# Reviewing a minibinder interface on a cupin type-2 domain-containing protein

The site considered here poses a mixed chemical problem. Acidic and basic side chains sit close together on the target, interrupted by small exposed apolar patches of tryptophan, proline and leucine. A binder has to cover the apolar patches without burying unpaired polar groups, and its charges have to face the right partners. The target is a cupin type-2 domain-containing protein, and the binder is an 85-residue helical minibinder.

Every structure here is a model, and each stated effect on binding comes from a calculation of the interface, not from a laboratory measurement.

Target sequence: MKIIRSKSFTGDRAWAALDIANMNGITTRLHWTDQPYKWHVNDGEEVFVVLDGQVRMCYREEGVEKETLLEAGDIFYAAVGTEHVARPLGEARILVIETEGSV

Starting binder sequence: NIEEIKKDYRKDAIEYADANFEWVESEKTPEEKDKLLNLLVNSRAKVIARLLKRKKGITLSKSEIKELKKFYKKIAKEFFAKKRQ

Predicted structure:
């Protein structure tokens, strides 16, 4: 067993990941970042949990760009084909649960 | 010293500004752009100070960290000015 203290995790590069588990092809990873990810379209379902910091999540619904502020404890679910970009306000620590090998 | 650190981290400052350019430019007012830019560069300077301590054993003073924050903001403003042209 292992205990992970997410608030103390700091990577050497944006979106640095700590692999936590692979449960029958579903990965759980802890990310640290202080830079935006790029606009992308996920090809698998993704659960994006903010554990520390704040993330401005930008996404498109039927071609309309929308945004919401995710604070610690907030969860963003992306169905397959969700176009989005995460923009951290400084440092953020995020738990990402998704299909192995998906984006 | 702090001047050598600035030289060593000029490329990082440019890359960080580039990564955040579209977001900062998307804010509606000059005041909102500056507020966001300050938050981002101040956060990056603290990350760099932490990495210097962890990787090189160099501890920056409070005044040196403040100077690094100013450097990151200066480089970002220079980069943004060029990119807008």
């Amino acid at each position: 067993m292992k205990i992970i203290r997410s608030k103390s995790f700091t990577g050497d590069r944006a979106w640095a990941a700590l692999d936590i588990a692979n449960m029958n092809g579903i990965t759980t990873r802890l990310h640290w970042t202080d830079q935006p990810y790029k606009w992308h379209v996920n090809d698998g379902e993704e659960v994006f949990v903010v554990l520390d910091g704040q993330v401005r999540m930008c996404y498109r619904e039927e071609g309309v760009e929308k945004e919401t502020l995710l604070e610690a404890g907030d969860i963003f679910y992306a169905a397959v084909g969700t176009e989005h970009v995460a923009r951290p306000l400084g440092e953020a620590r995020i738990l990402v649960i998704e299909t192995e090998g998906s984006v | 010293n702090i001047e050598e650190i600035k030289k060593d981290y000029r490329k990082d400052a440019i890359e960080y500004a580039d990564a955040n350019f579209e977001w900062v430019e998307s804010e509606k007012t000059p005041e909102e752009k500056d507020k966001l830019l300050n938050l981002l560069v101040n956060s990056r300077a603290k990350v760099i100070a932490r990495l210097l301590k962890r990787k090189k054993g160099i501890t920056l003073s409070k005044s040196e960290i403040k100077e690094l924050k100013k450097f990151y903001k200066k480089i970002a403003k220079e980069f943004f000015a060029k990119k807008r042209q």

In the starting model, binder helix 1 runs past target Asp34, Gln35 and Pro36 towards Arg56, Arg87, Pro88 and Leu89. Helix 2 lies over Leu89, Trp32, Glu91, Asp34 and Asp12. Each step below makes one swap in the running best, which at first is the starting design.

## p.Lys62Glu

The first swap, p.Lys62Glu in binder helix 3, is predicted to be tolerated, with binding about unchanged. The running best stays as it is. Neither the original lysine nor the new glutamate keeps a steady contact with the target. Reversing a charge probably matters little here because the position lies outside the modelled interface.

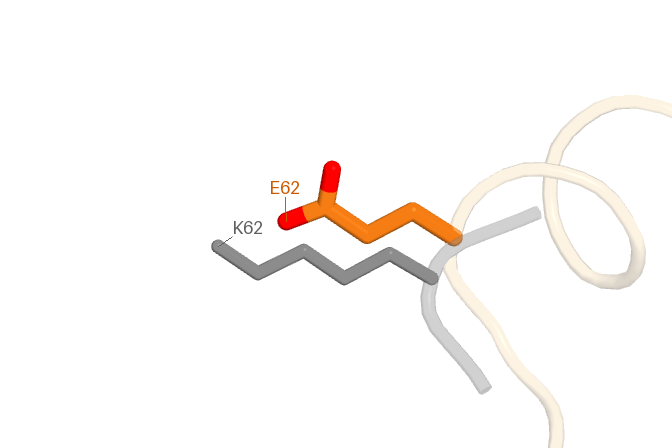
Close-up of p.Lys62Glu, with the old side chain in gray and the new one in orange; no target residue is close enough to be drawn in blue. Throughout, dashed lines are the polar contacts of just the one model drawn; a bond that most other predictions lack is treated as absent in the text.

## p.Val47Arg

The swap p.Val47Arg, in the middle of helix 2, is predicted to be severely damaging, so Val47 is kept. Valine rests against target Trp32 and Glu91. With arginine, the model no longer places the binder reliably, so no new contacts can be read. A likely reason is that a long, charged side chain is a poor replacement for a compact apolar one beside Trp32.

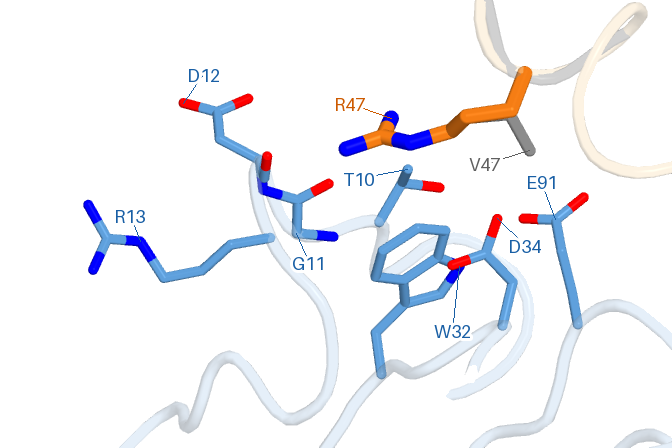
Close-up of p.Val47Arg, laid onto the earlier design's pose, with target Thr10, Gly11, Asp12, Arg13, Trp32, Asp34 and Glu91.

## p.Leu39Met

With p.Leu39Met, near the start of helix 2, the modelled interaction gets plainly weaker, and the swap is not carried forward. Leu39 sits against target Leu89; Met39 has only slight contact with the neighboring Gly90. The salt bridge between binder Arg54 and target Asp12 also disappears. Methionine is apolar too, so the loss suggests that apolar character alone is not enough and that the fit against Leu89 counts.

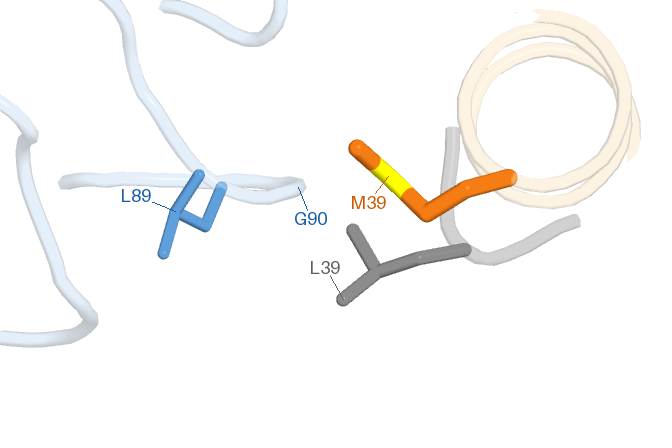
Close-up of p.Leu39Met, with target Leu89 and Gly90.

## p.Leu39Ser

At the same position, p.Leu39Ser is predicted to destabilize the complex strongly, and leucine remains in the running best. The contact with target Leu89 is the one at stake again, but this time the model finds no binding arrangement it can trust. Serine is small and polar, so it probably cannot supply the apolar surface that Leu89 calls for.

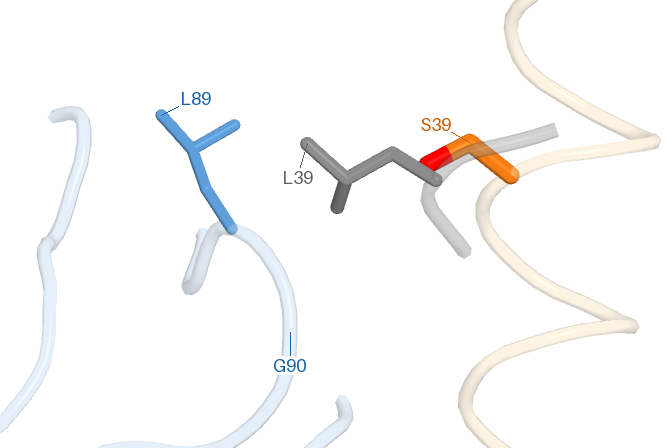
Close-up of p.Leu39Ser, with target Leu89 and Gly90.

## p.Tyr16His

In helix 1, p.Tyr16His leaves predicted binding about where it was, and the running best does not change. The tyrosine side chain hydrogen-bonds to the backbone of target Asp34 and lies against Asp34 and Gln35. The histidine keeps only the Gln35 contact. That the hydrogen bond can vanish at no clear cost suggests it contributes little to the prediction.

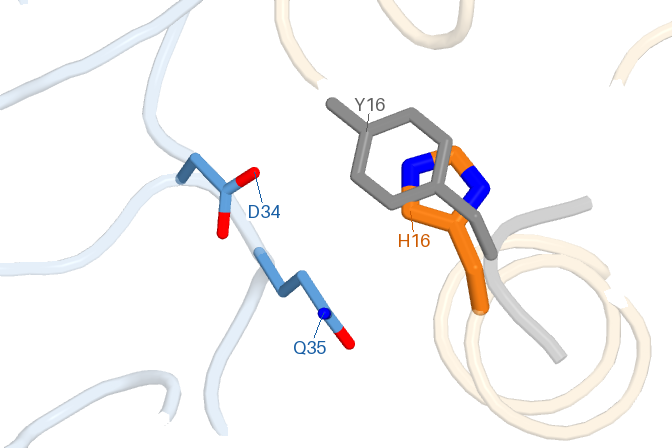
Close-up of p.Tyr16His, with target Asp34 and Gln35.

## p.Arg54Ser

The swap p.Arg54Ser, further along helix 2, is predicted to be tolerated, with no real gain or loss; Arg54 stays. The arginine forms a salt bridge with target Asp12, while the serine makes no lasting contact. Binder Lys55 also pairs with Asp12 in the running best, which may make the Arg54 salt bridge partly redundant.

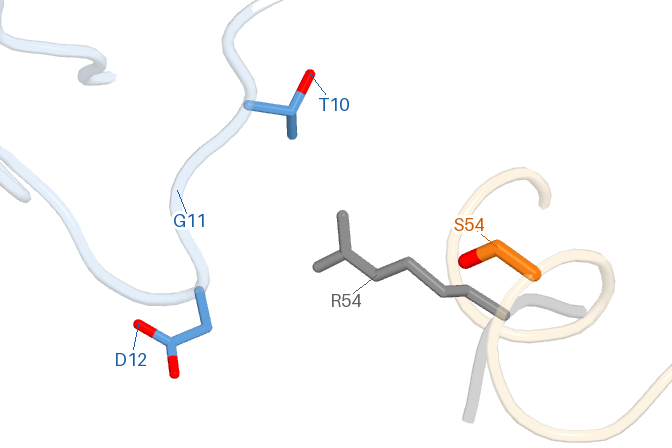
Close-up of p.Arg54Ser, with target Thr10, Gly11 and Asp12.

## p.Arg44Pro

On helix 2, p.Arg44Pro is predicted to be severely damaging and is left behind. Arg44 lies against target Asp34 and forms a salt bridge with it. Once proline is in place, the model has no dependable pose to offer. Proline removes the positive charge and is also a poor fit within a helix, so either effect, or both, could be responsible.

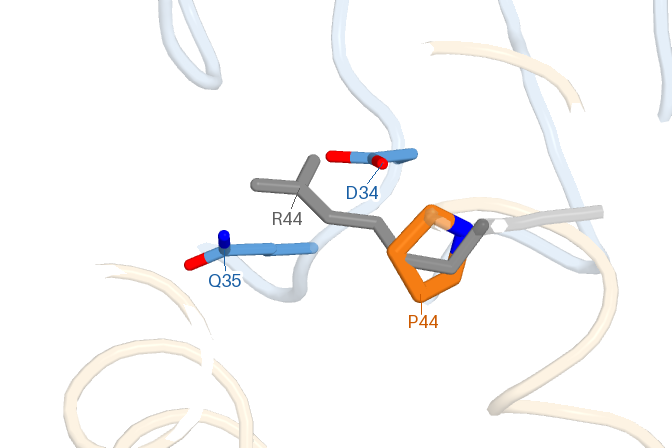
Close-up of p.Arg44Pro, with target Asp34 and Gln35.

## p.Arg54Tyr

A second swap at this position, p.Arg54Tyr, is again predicted to be neutral overall, and the running best is retained. Tyrosine finds no steady partner on the target, and the salt bridge from Arg54 to target Asp12 is gone. This time the one from binder Lys55 to Asp12 is lost as well. Pairing with Asp12 therefore appears to carry little weight in this prediction.

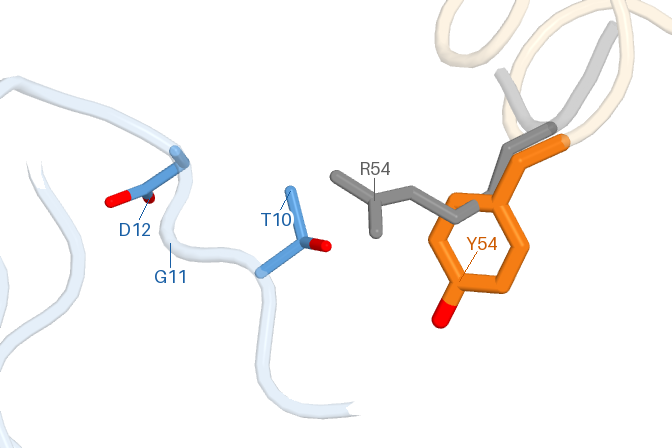
Close-up of p.Arg54Tyr, with target Thr10, Gly11 and Asp12.

## p.Asn20Val

The swap p.Asn20Val, in helix 1, is predicted to be strongly advantageous, and it becomes part of the running best. Asn20 rests against target Pro36, whereas Val20 only grazes it. The gains lie around it: binder Ala19 now meets Gln35, Trp23 reaches Pro36, and Arg50 hydrogen-bonds to Thr10. The Arg54 salt bridge with Asp12 is lost. An apolar side chain probably suits the surroundings of Pro36 better than a polar amide, though the direct contact alone does not show why the gain is so large.

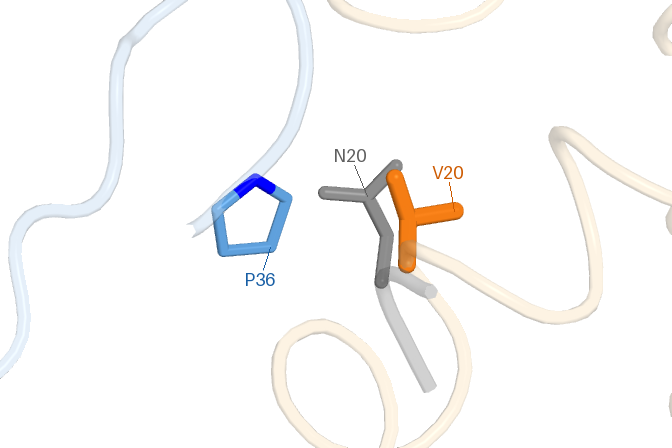
Close-up of p.Asn20Val, with target Pro36.

## p.Trp23Phe

With Val20 in place, p.Trp23Phe makes the modelled interaction plainly stronger, and Phe23 joins the running best. Trp23 covers target Pro36, Arg87, Pro88 and Leu89. Phe23 keeps Pro36, Arg87 and Leu89, gives up Pro88 and touches Arg56. The contacts are too alike to explain the gain; perhaps the smaller aromatic ring simply fits this patch more easily.

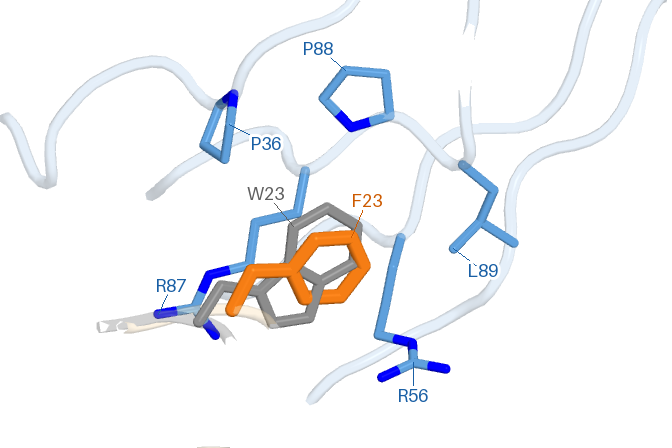
Close-up of p.Trp23Phe, with target Pro36, Arg56, Arg87, Pro88 and Leu89.

## p.Leu51Gly

In helix 2, p.Leu51Gly is predicted to be tolerated, with binding much the same, and Leu51 is kept. The leucine has only marginal contact with target Thr10, and glycine has none that lasts. So little is lost at the interface that a small effect is unsurprising. This says nothing about how glycine would affect the stability of the helix itself.

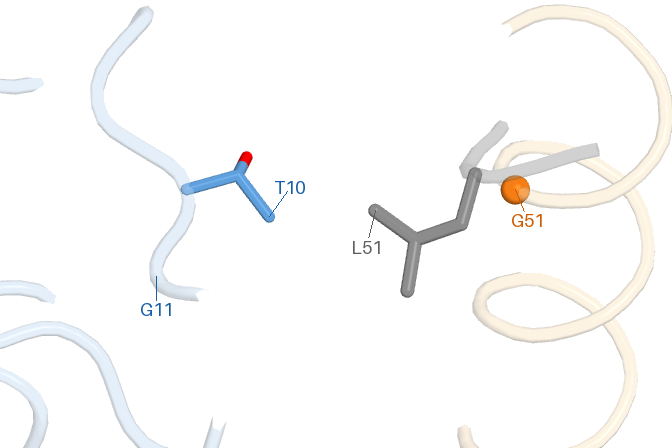
Close-up of p.Leu51Gly, with target Thr10 and Gly11.

## p.Tyr16Phe

Back in helix 1, p.Tyr16Phe is predicted to be advantageous by a plain margin, and Phe16 enters the running best alongside Val20 and Phe23. Tyrosine's hydrogen bond to the backbone of target Asp34 goes, as does its packing there, while the contact with Gln35 remains. Histidine showed the same pattern of contacts without a gain, so the contacts alone do not account for this one. Phenylalanine's less polar ring may be what helps.

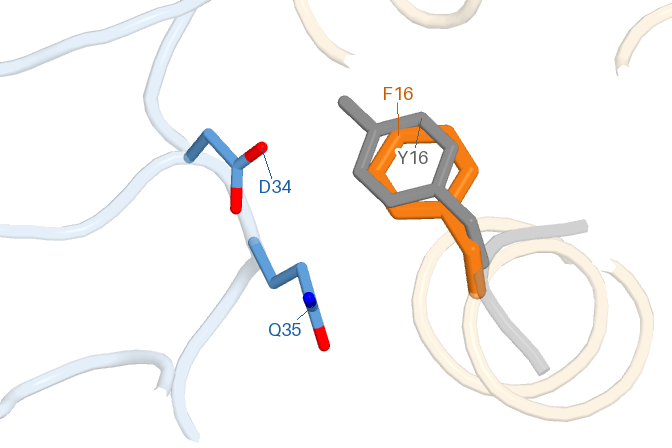
Close-up of p.Tyr16Phe, with target Asp34 and Gln35.

## p.Phe23Glu

At the position that now holds phenylalanine, p.Phe23Glu is predicted to be severely damaging, and Phe23 stays. The aromatic ring spans target Pro36, Arg56, Arg87 and Leu89; glutamate keeps only Arg87. Binder Glu22 gains a salt bridge with Arg87, but Leu40 loses Leu89 and Arg50 loses Thr10. Favorable charge near the arginines apparently cannot replace the broad apolar contact.

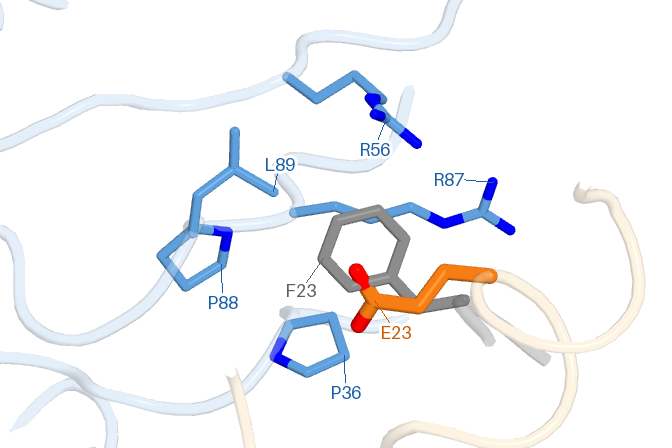
Close-up of p.Phe23Glu, with target Pro36, Arg56, Arg87, Pro88 and Leu89.

## p.Arg44Gln

The swap p.Arg44Gln is predicted to destabilize the complex strongly, leaving Arg44 in the running best. Arginine's salt bridge with target Asp34 is the contact at risk, and with glutamine the model settles on no reliable pose. Glutamine is polar but uncharged, and unlike proline it is at home in a helix. This points to the positive charge opposite Asp34 as the feature that matters.

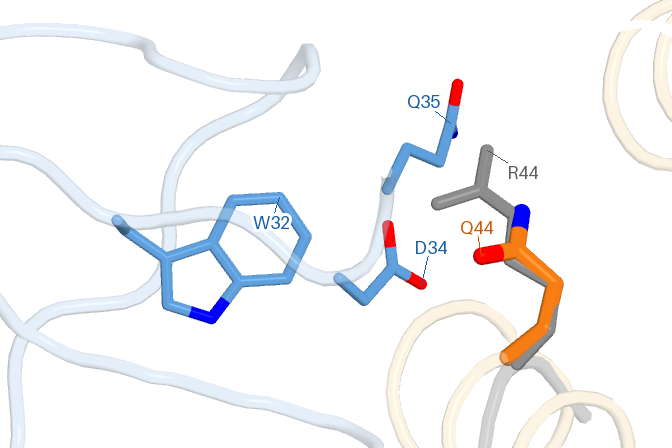
Close-up of p.Arg44Gln, laid onto the earlier design's pose, with target Trp32, Asp34 and Gln35.

## p.Ser26Asp

Near the end of helix 1, p.Ser26Asp leaves predicted binding essentially level, and the running best is unaltered. Ser26 has slight contact with target Arg56 and Arg87. Asp26 forms a salt bridge with Arg87 but also comes close to target Glu65, which carries the same charge. The attraction and the repulsion may roughly cancel.

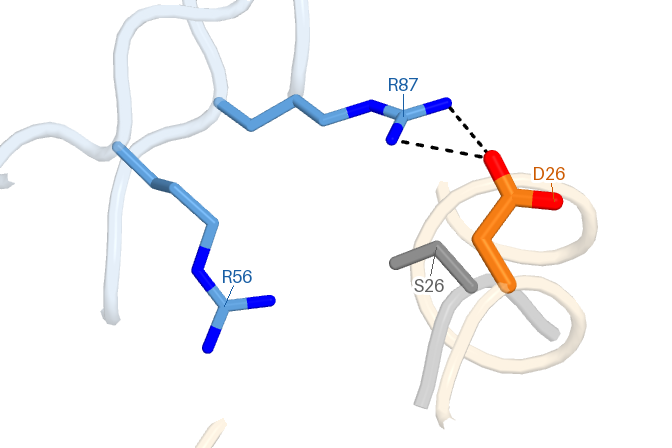
Close-up of p.Ser26Asp, with target Arg56 and Arg87.

## p.Val47Ile

At the center of helix 2, p.Val47Ile is predicted to be plainly damaging, so valine is retained. Isoleucine keeps the contacts with target Trp32 and Glu91 and adds Asp34; binder Arg44 also packs against Asp34. Arg50, however, no longer packs against Thr10. More contact does not mean better predicted binding here, and the extra bulk of isoleucine may be slightly too much for the space.

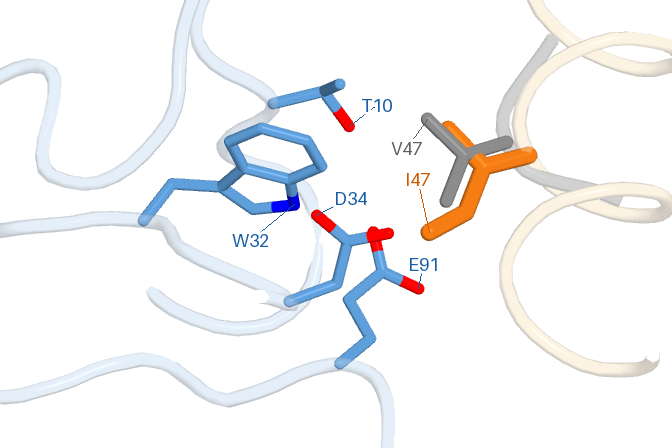
Close-up of p.Val47Ile, with target Thr10, Trp32, Asp34 and Glu91.

## p.Leu36Phe

At the start of helix 2, p.Leu36Phe is predicted to be severely damaging, and Leu36 is kept. Leucine only brushes target Leu89, while phenylalanine rests firmly against it. The added contact therefore does not explain the loss. The larger ring may disturb the surrounding packing, but the listed contacts do not show this.

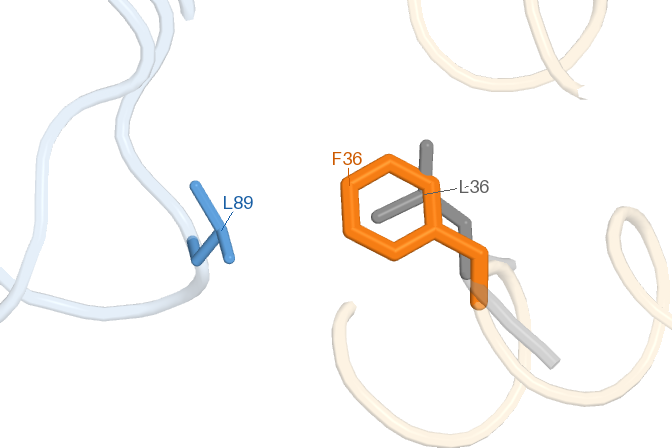
Close-up of p.Leu36Phe, with target Leu89.

## The overall best design

The best design is the start with p.Tyr16Phe/p.Asn20Val/p.Trp23Phe. Its complex is predicted to be far stronger than the starting one, and its modelled interface is confident.

Final binder sequence: NIEEIKKDYRKDAIEFADAVFEFVESEKTPEEKDKLLNLLVNSRAKVIARLLKRKKGITLSKSEIKELKKFYKKIAKEFFAKKRQ

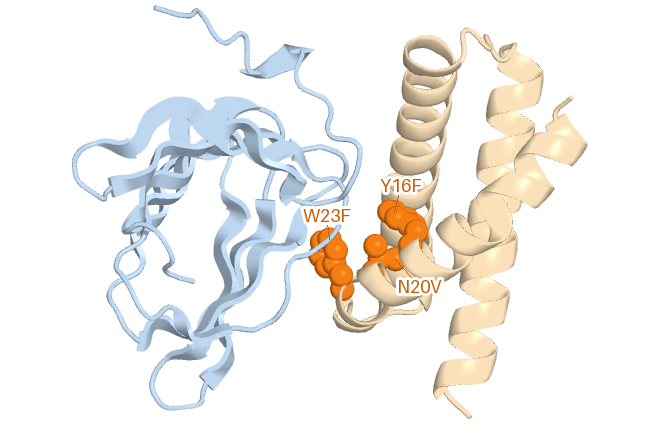
The whole final complex, with the target in pale blue, the binder in pale orange and the side chains that differ from the start as orange spheres.

## What this target wants from a binder

The predictions favor an apolar face on helix 1. Near target Gln35 and Pro36, phenylalanine at 16 and valine at 20 do better than the tyrosine and asparagine they replace. At 23, an aromatic side chain should cover Pro36, Arg87 and Leu89; phenylalanine is preferred to tryptophan, and glutamate is best avoided.

On helix 2, the predictions favor leucine at 39 against Leu89, and neither methionine nor serine replaces it well. Valine suits 47 beside Trp32 and Glu91: arginine is strongly disfavored, and even isoleucine costs something. Leucine at 36 should not be enlarged to phenylalanine. Position 44 calls for arginine facing Asp34, since both replacements tried there fail badly.

Other positions leave more freedom. Arg54 can be changed despite its starting salt bridge with Asp12, and the swaps tried at 26, 51 and 62 change little. Ser43, Leu40 and Arg50 also touch the target in the final model, but they were never swapped, so their importance remains open.

The broader advice is to match apolar side chains closely to the proline, tryptophan and leucine patches, keep the positive charge opposite Asp34, and not assume that an extra contact or salt bridge will improve predicted binding.